The target is a KTSC domain-containing protein from Bacteroidota: MKNLLFILLFPLLSCQGQDCSKLPATFQSYDQAVELVRSSEFKIDETVNTSKSSWIRGAEYYSCDGITGFFILTTDKQDYIYRDMPVEIWDGFKNADSFGSYYNSHIKGKWLMEL

The starting antibody Fv, numbered sequentially along each chain, is: VH: EVQLQQSGPELVQPGASVKISCKTSGYTFTVGTMHWVKQSHGKSLEWIGGITVYKGTASYKQSFKDKATLTVDKSSSTAYMELNSLTSEDSAVYYCATRKLRYWGQGTLVTVSA VL: DILLTQSPAILSVSPGERVSFSCRASQSIGYFLHWFQQRINGSPRLLIEYASKLKSGIPSRFSGSGSGTDFTLTINSVESEDIADYYCQQALDNHVTFGSGTKLEIK

Co-folded model of the target and the binder:
């Protein structure tokens, strides 16, 4: 069995982040995905104050094309990253009376990033 | 490489308006939010608001909602902040900043004379 | 609204000393805290993102720690070019908030 160790050396060209169009199509880990997305530049880069939530500690949305994007949900345990989430879903989340209820009704079980 | 060049100092009378420009280069202007920050002499940084350039939509700190208006001109890669009904409390340095506050303009001094 | 309280207002140290800056949030902001440096007559400069992530190009003598409500910026060995005002900034939501600032002076 040939073990081809494929080491992808991603270019870390910019100290100040990269254009979101240069993000890889696949990521090596969830931690890498969060780091690259947070450090990249997007047409839409928004957050919402989640302090009223009992379990959501942060919520971020990043859209390269203004149509779909990455959603990062921060909990006490870890960050969760979603991809291809419609901007309309993010706009609904931002304005929701309950972030947890909205997440369960509209986001949970959808768009979770797969490696 | 990324540059934010602000318009020059303004000396204005009370009750007047001023429009500060922030011309950008070295990146795609429609990427991210342009923020505006006030700093009175010897005081802390105070966020005024931000405009998501792609959407053209602005959000403001509550205390600035009736004071500041944020706009963009995508064709010239320039962001603008207009301050109205100026008083001596509006005398400050005003900054534009973008890409999650990684890049800042040089500041624009506004002095409201009696 | 999230209030950021920085202390002390002024730190006076000798070159080579270790110095720490405190920032306290009025409510938990997780790791959504950034640190800025502003030298006299200069614009703010980003040092630390997400409480502890050193921005590329910033000297390794700078570090950040903390989460929730209590955050610390540390300079391991102060140099003369580190004379500046230092601000924390919360990034939990789209409404940016800065701390009151701490001035670093050299004795």
């Amino acid at each position: 069995m040939k073990n081809l160790l494929f080491i992808l050396l991603f270019p870390l060209l910019s100290c100040q982040g990269q254009d979101c169009s240069k993000l890889p199509a696949t990521f090596q880990s969830y931690d890498q995905a969060v780091e690259l997305v947070r450090s990249s530049e997007f047409k839409i880069d928004e957050t919402v104050n989640t302090s009223k939530s009992s379990w959501i500690r942060g919520a971020e949305y990043y859209s390269c094309d203004g149509i779909t994007g990455f959603f990062i949900l921060t909990t006490d345990k870890q960050d969760y990253i979603y991809r291809d989430m419609p901007v309309e879903i993010w706009d609904g989340f931002k304005n929701a009376d309950s972030f947890g209820s909205y997440y369960n009704s509209h986001i949970k079980g959808k768009w979770l990033m797969e490696l | 490489e990324v540059q934010l060049q602000q318009s020059g100092p303004e000396l204005v009378q009370p009750g007047a308006s001023v429009k500060i420009s922030c011309k950008t280069s070295g990146y795609t202007f429609t990427v991210g939010t342009m923020h505006w920050v006030k700093q009175s002499h010897g005081k802390s940084l105070e966020w005024i608001g931000g405009i998501t350039v792609y959407k053209g939509t602005a959000s403001y700190k509550q205390s600035f909602k009736d004071k500041a208006t944020l706009t963009v001109d995508k064709s010239s890669s320039t962001a603008y902040m207009e301050l109205n009904s100026l008083t001596s409390e509006d005398s400050a340095v005003y900054y534009c900043a973008t890409r999650k506050l990684r890049y800042w303009g040089q500041g624009t001094l506004v002095t409201v004379s009696a | 609204d999230i209030l950021l309280t920085q202390s002390p207002a002024i730190l006076s140290v000798s070159p080579g000393e270790r110095v720490s800056f405190s920032c306290r949030a009025s409510q938990s902001i997780g790791y959504f805290l950034h640190w800025f440096q502003q030298r006299i007559n200069g614009s703010p400069r980003l040092l630390i993102e997400y409480a502890s992530k050193l921005k590329s190009g910033i000297p390794s003598r700078f570090s950040g720690s903390g989460s929730g409500t209590d955050f610390t910026l540390t300079i391991n060995s102060v140099e003369s070019e580190d004379i500046a005002d230092y601000y924390c900034q919360q990034a939990l939501d789209n409404h940016v908030t800065f701390g009151s600032g701490t001035k670093l002076e050299i004795k």

All structures and outcomes here are computed predictions about the interface, not measurements.

Q: With the starting design as the template, how does a candidate fare with heavy Arg99 to Lys and Arg102 to Lys in CDR-H3, plus light Tyr50 to Phe in CDR-L2?

A: It ranks far worse, with no reliable placement on the target. In the template, heavy Arg99 makes a salt bridge with target Glu41 and a hydrogen bond to the Gln16 backbone, heavy Arg102 grazes target Arg38 and Ser39, and light Tyr50 rests against target Arg38. No single swap can be blamed.

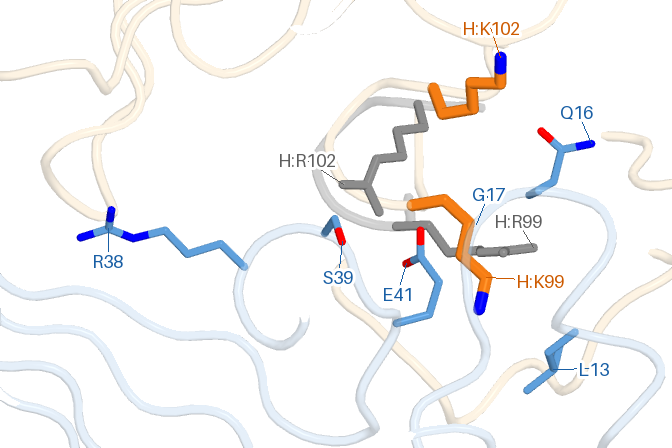
Heavy Arg99 to Lys and Arg102 to Lys near target Gln16, Arg38 and Glu41, with old side chains gray, new ones orange and target residues blue. These views use one predicted model apiece and draw its polar contacts as dashes; the discussion ignores those that don't recur across predictions.

Q: What about light Asp93 to Ile in CDR-L3?

A: This ranks far worse, and the predicted complex is uncertain. Asp93 lies against target Asn49 and hydrogen-bonds to it. Isoleucine's side chain cannot make that bond, which suggests a polar group is needed here.

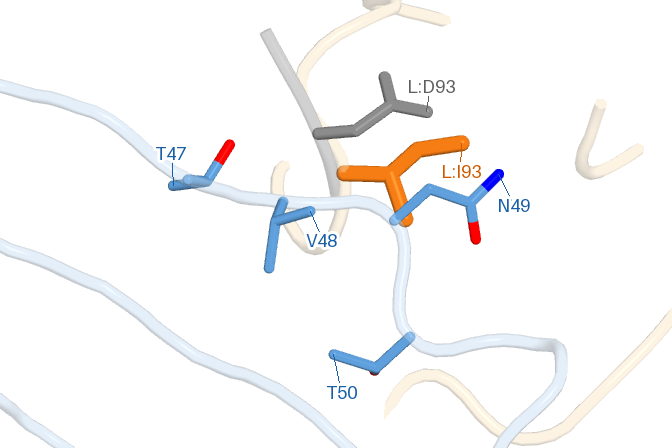
Light Asp93 to Ile near target Asn49.

Q: What comes of heavy Arg99 to Ser with light Phe32 to Tyr in CDR-L1?

A: The candidate ranks far better and becomes the template. Heavy Ser99 hydrogen-bonds to target Glu41, replacing the salt bridge and giving up Gln16. Light Tyr32 keeps a ring against target Gly58 and Glu60, trades Thr74 for Thr47, and adds hydrogen bonds to Glu60 and the Ala59 backbone. Either swap, or both, could supply the gain.

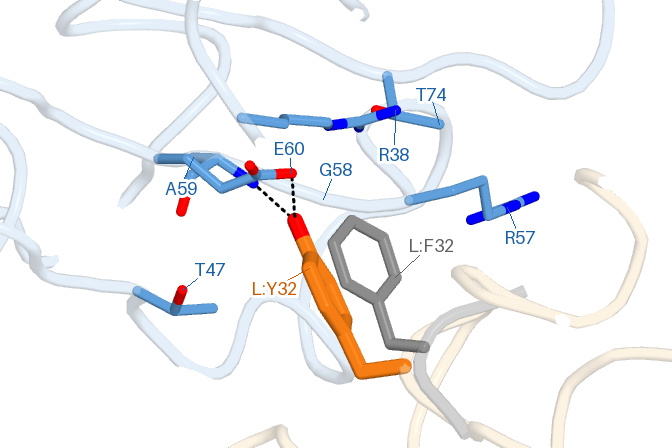
Light Phe32 to Tyr near target Gly58, Ala59 and Glu60.

Q: How does heavy Tyr27 to Val in CDR-H1 do alongside light Tyr32 to Leu?

A: Together they rank far worse. Heavy Val27 loses the tyrosine's contact with target Glu41, and neighbouring heavy Thr28 lets go of target Asp19. Light Leu32 only brushes its target patch and makes neither hydrogen bond. Both smaller side chains probably leave gaps.

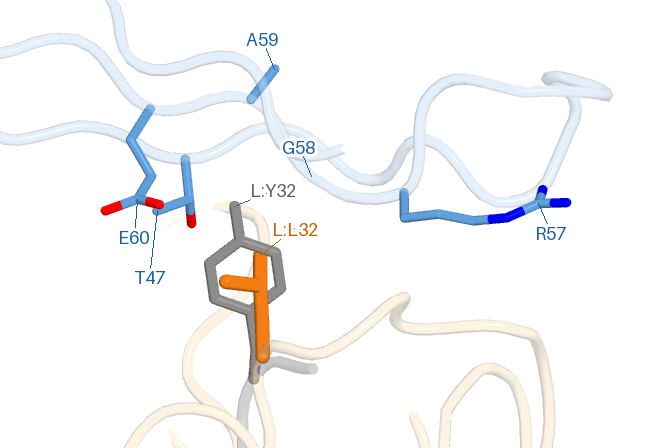
Light Tyr32 to Leu near target Thr47, Gly58 and Glu60.

Q: And light Tyr32 to Phe alone?

A: It ranks worse. The ring still meets target Gly58 and Glu60, but the bonds to Ala59 and Glu60 vanish, and a new backbone bond from light Leu92 to target Thr47 does not compensate. Since only the hydroxyl is removed, that group evidently contributes.

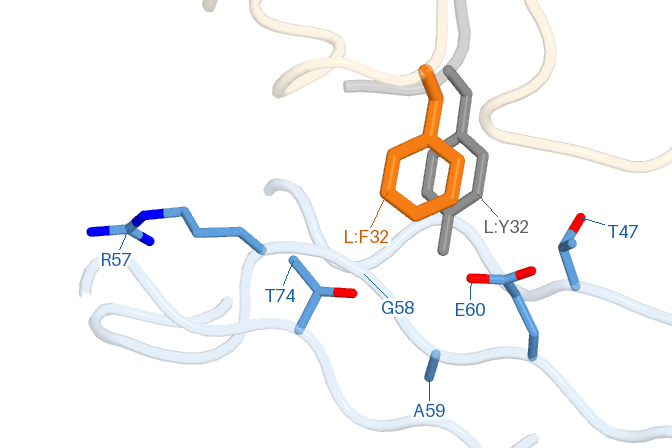
Light Tyr32 to Phe near target Gly58, Ala59 and Glu60.

Q: What does light Tyr50 to Phe do by itself?

A: The result ranks far worse. Phe50 stays against target Arg38 and even reaches Glu60, so the contacts do not explain the drop. A hydroxyl may simply suit these charged surroundings better than a bare ring.

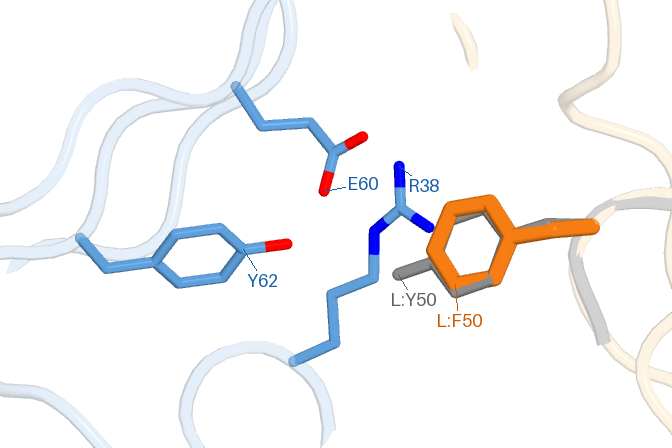
Light Tyr50 to Phe near target Arg38 and Glu60.

Q: How do heavy Gly32 to Arg in CDR-H1, light Ser28 to Gly in CDR-L1 and light Tyr50 to Phe fare together?

A: They rank far worse, without a dependable modelled complex. Heavy Gly32 bonds backbone to backbone with target Phe42, a close approach that arginine might obstruct, while light Ser28 only skims target Ser51. Phe50 is already costly alone, so the other swaps cannot be judged.

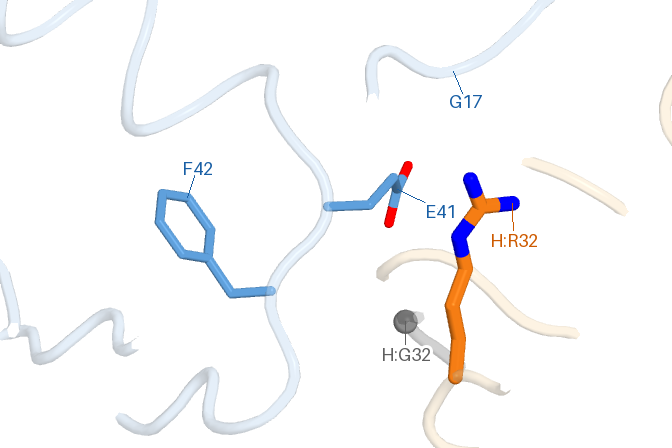
Heavy Gly32 to Arg near target Glu41 and Phe42.

Q: What about heavy Thr28 to Arg in CDR-H1, light Tyr31 to Leu in CDR-L1 and light Tyr50 to Asp?

A: This candidate also ranks far worse and cannot be placed with confidence. It replaces the partners of several target residues at once: heavy Thr28 bonds to Asp19, light Tyr31 bonds to Asp76 and lies against Arg57 and Thr74, and light Tyr50 meets Arg38.

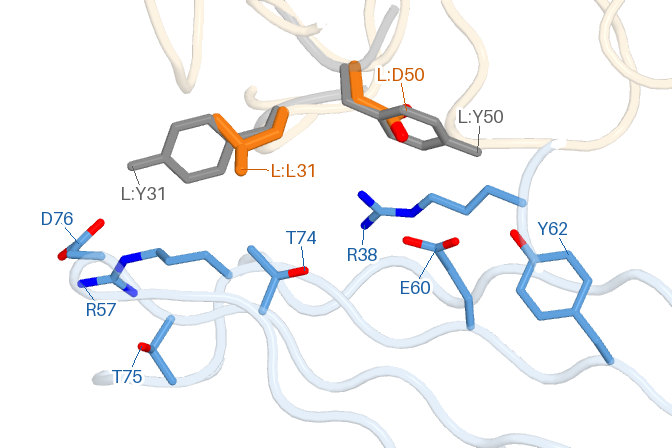
Light Tyr31 to Leu and Tyr50 to Asp, overlaid on the template's pose, near target Arg38, Arg57 and Asp76.

Q: What happens with heavy Thr28 to Ser?

A: It ranks better and is the new template. Ser28 loses threonine's hydrogen bond to target Asp19 and keeps only a faint contact, while light Tyr32 gains contact with target Thr74. These changes do not clearly explain the improvement, but the lost bond appears dispensable.

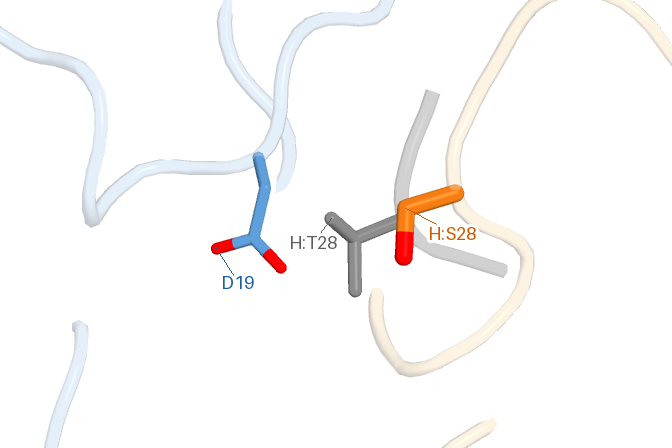
Heavy Thr28 to Ser near target Asp19.

Q: How does a candidate with heavy Thr30 to Ser in CDR-H1, heavy Arg102 to Tyr and light Tyr31 to Trp compare?

A: It ranks far worse, and the antibody shifts on the target. Each swap gives up hydrogen bonding: heavy Ser30 to target Asp19, heavy Tyr102 to the target Arg38 backbone, and light Trp31 to target Arg38 and Asp79, which Tyr31 engages in this template. The new rings still touch the target, but that apparently cannot replace the polar contacts.

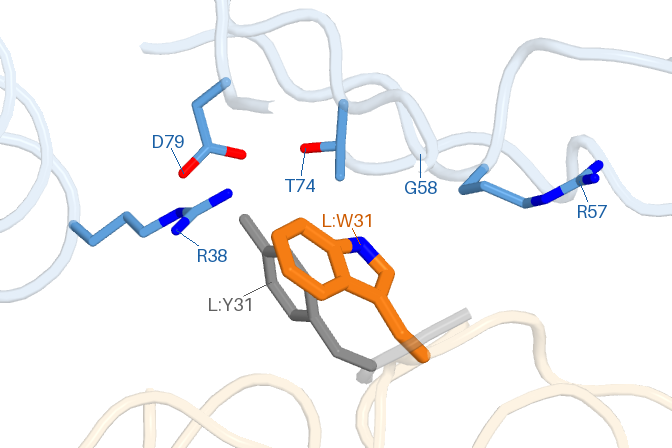
Light Tyr31 to Trp near target Arg38, Thr74 and Asp79.

Q: What follows from heavy Val31 to Ile in CDR-H1, with heavy Thr52 to Asn and Lys55 to Tyr in CDR-H2?

A: The trio ranks better and is carried forward as the template. The longer Ile31 adds target Asp19 to its contacts with Glu41, Phe42 and Lys43. Heavy positions 52 and 55 have no consistent partner beforehand; now Asn52 bonds to the target Lys43 backbone and Tyr55 lies against that lysine. Fuller coverage of this stretch plausibly helps, though the credit cannot be divided.

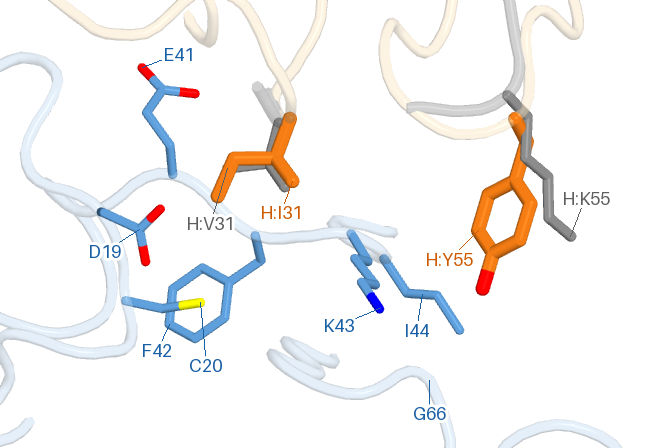
Heavy Val31 to Ile and Lys55 to Tyr near target Asp19, Phe42 and Lys43.

Q: What about light Gly30 to Gln and Tyr31 to Arg in CDR-L1?

A: The pair ranks about the same, so the template stands. Gln30 gains hydrogen bonds to target Thr50 and the Arg57 backbone. Arg31 forms a salt bridge with target Asp76 but abandons Arg38, Thr74 and Asp79, and light Gln27 loses target Ser51. Gains and losses seem to cancel.

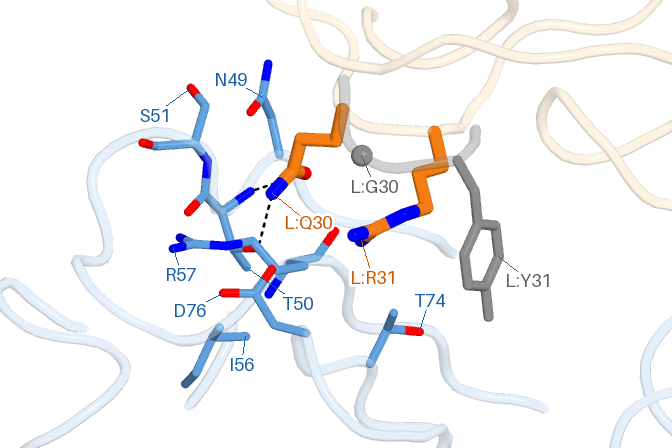
Light Gly30 to Gln and Tyr31 to Arg near target Thr50, Arg57 and Asp76.

Q: How does heavy Arg102 to Asp fare with light Tyr32 to Leu?

A: This ranks far worse. Heavy Asp102 touches target Gln16 instead of holding the Arg38 backbone and Ser39, and heavy Lys100 loses target Tyr62. Light Leu32 makes only glancing contacts, without tyrosine's bonds to target Glu60 and Thr74. Either swap could be responsible.

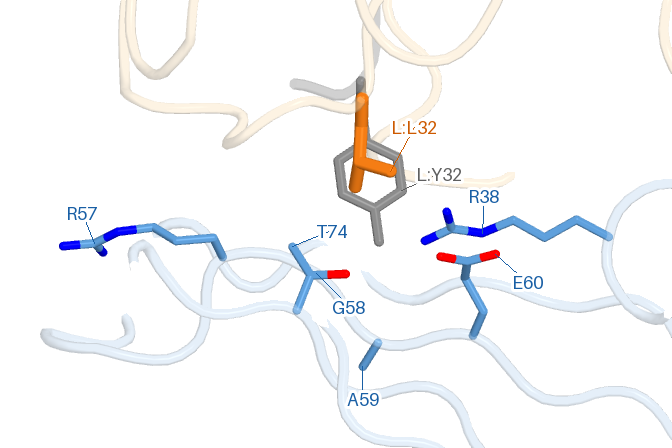
Light Tyr32 to Leu near target Gly58, Glu60 and Thr74.

Q: And light Tyr31 to Arg on its own?

A: The ranking is essentially unchanged, and the template keeps tyrosine. A salt bridge with target Asp79 replaces the ring contacts and hydrogen bonds around Arg38, Thr74 and Asp79. Charge pairing appears to be an even trade.

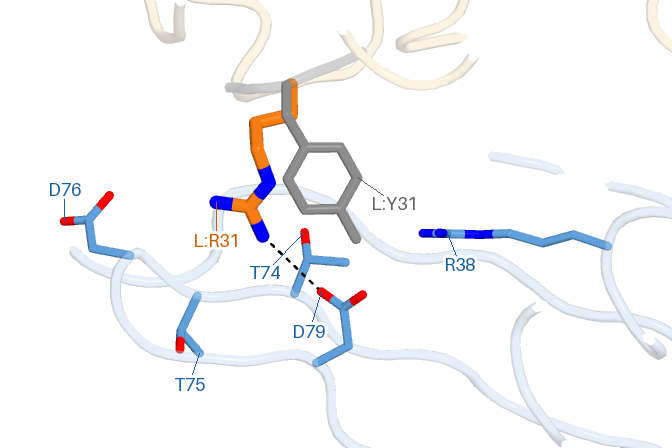
Light Tyr31 to Arg near target Arg38, Thr74 and Asp79.

Q: What if heavy Asn52 to Arg joins light Gly30 to Gln and Tyr31 to Arg?

A: The candidate ranks far worse. Light Gln30 touches target Arg57 and light Arg31 pairs with target Asp79, while light Asp93 loses its bond to target Asn49. The two light swaps are neutral together, which points to heavy Arg52. It trades the target Lys43 backbone bond for a salt bridge with Glu46, and its bulk may disturb the fit.

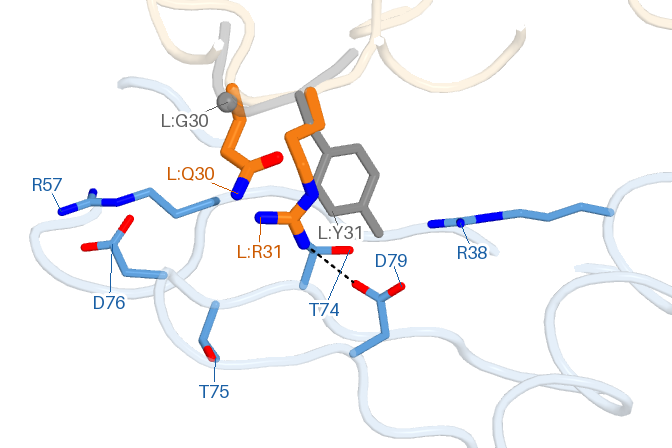
Light Tyr31 to Arg and Gly30 to Gln near target Arg57 and Asp79.

Q: What does light Tyr32 to Trp do?

A: Tryptophan ranks worse. It still covers target Gly58 and Glu60 but loses the bonds to Glu60 and Thr74, and light Asp93 loses its bond to target Asn49. A larger ring seems no substitute for a well-placed hydroxyl.

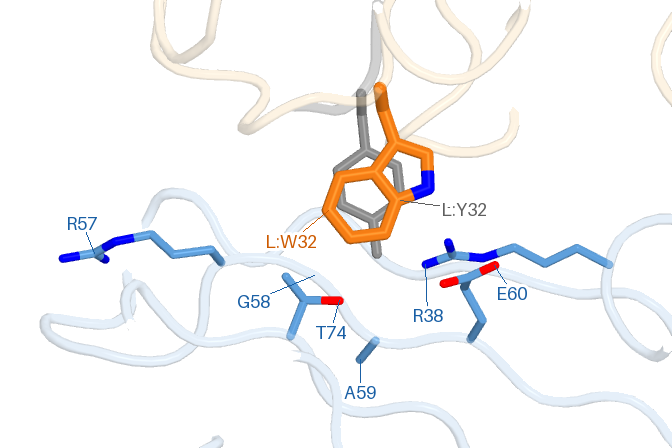
Light Tyr32 to Trp near target Gly58, Glu60 and Thr74.

Q: How do heavy Ile31 to Val and heavy Ser99 to Lys fare?

A: They rank worse. Val31 no longer reaches target Asp19. Lys99 touches target Glu41 and bonds to the Gly17 backbone, but loses serine's bond to Glu41 and forms no salt bridge. Their separate effects are unknown.

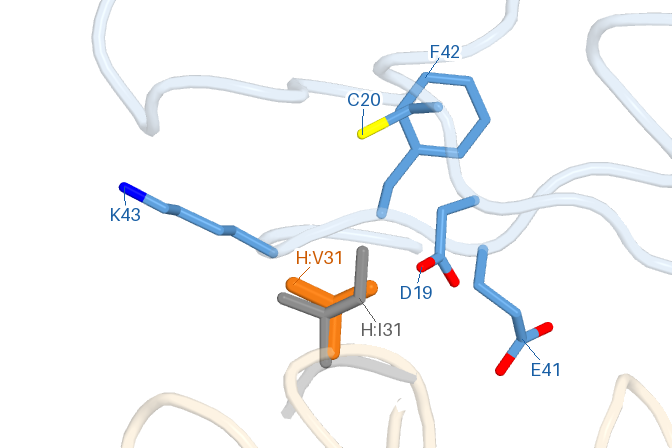
Heavy Ile31 to Val near target Asp19, Glu41 and Phe42.

The best design ranks far better than the start and has a confidently predicted interface. It carries heavy Ser28, Ile31, Asn52, Tyr55 and Ser99, and light Tyr32: VH: EVQLQQSGPELVQPGASVKISCKTSGYSFTIGTMHWVKQSHGKSLEWIGGINVYYGTASYKQSFKDKATLTVDKSSSTAYMELNSLTSEDSAVYYCATSKLRYWGQGTLVTVSA VL: DILLTQSPAILSVSPGERVSFSCRASQSIGYYLHWFQQRINGSPRLLIEYASKLKSGIPSRFSGSGSGTDFTLTINSVESEDIADYYCQQALDNHVTFGSGTKLEIK

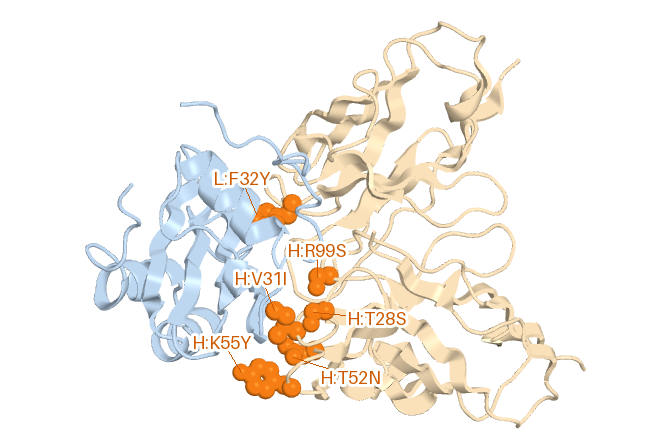
The final complex, with the target pale blue, the binder pale orange and side chains that differ from the start as orange spheres.

The predictions favor light-chain tyrosines at position 32, bonding to target Glu60 and Thr74, and at position 50, against target Arg38. Light 31 accepts tyrosine or arginine facing target Asp79, and light Asp93 supplies a polar partner for target Asn49.

On the heavy chain, they favor serine over threonine at 28. The target's Glu41 to Lys43 stretch is met by Ile31, Gly32, Asn52, Tyr54, Tyr55 and a small, polar Ser99, while Lys100 and Arg102 hold the target Arg38 backbone. These residues are supported as a set more than individually.

The predictions disfavor removing either key tyrosine hydroxyl, tryptophan at light 32, isoleucine at light 93 and arginine at heavy 52. Leucine at light 32 and replacements for heavy Arg102 also fare poorly, though they are seen only in combinations. An added salt bridge does not in itself make a design rank better against this target.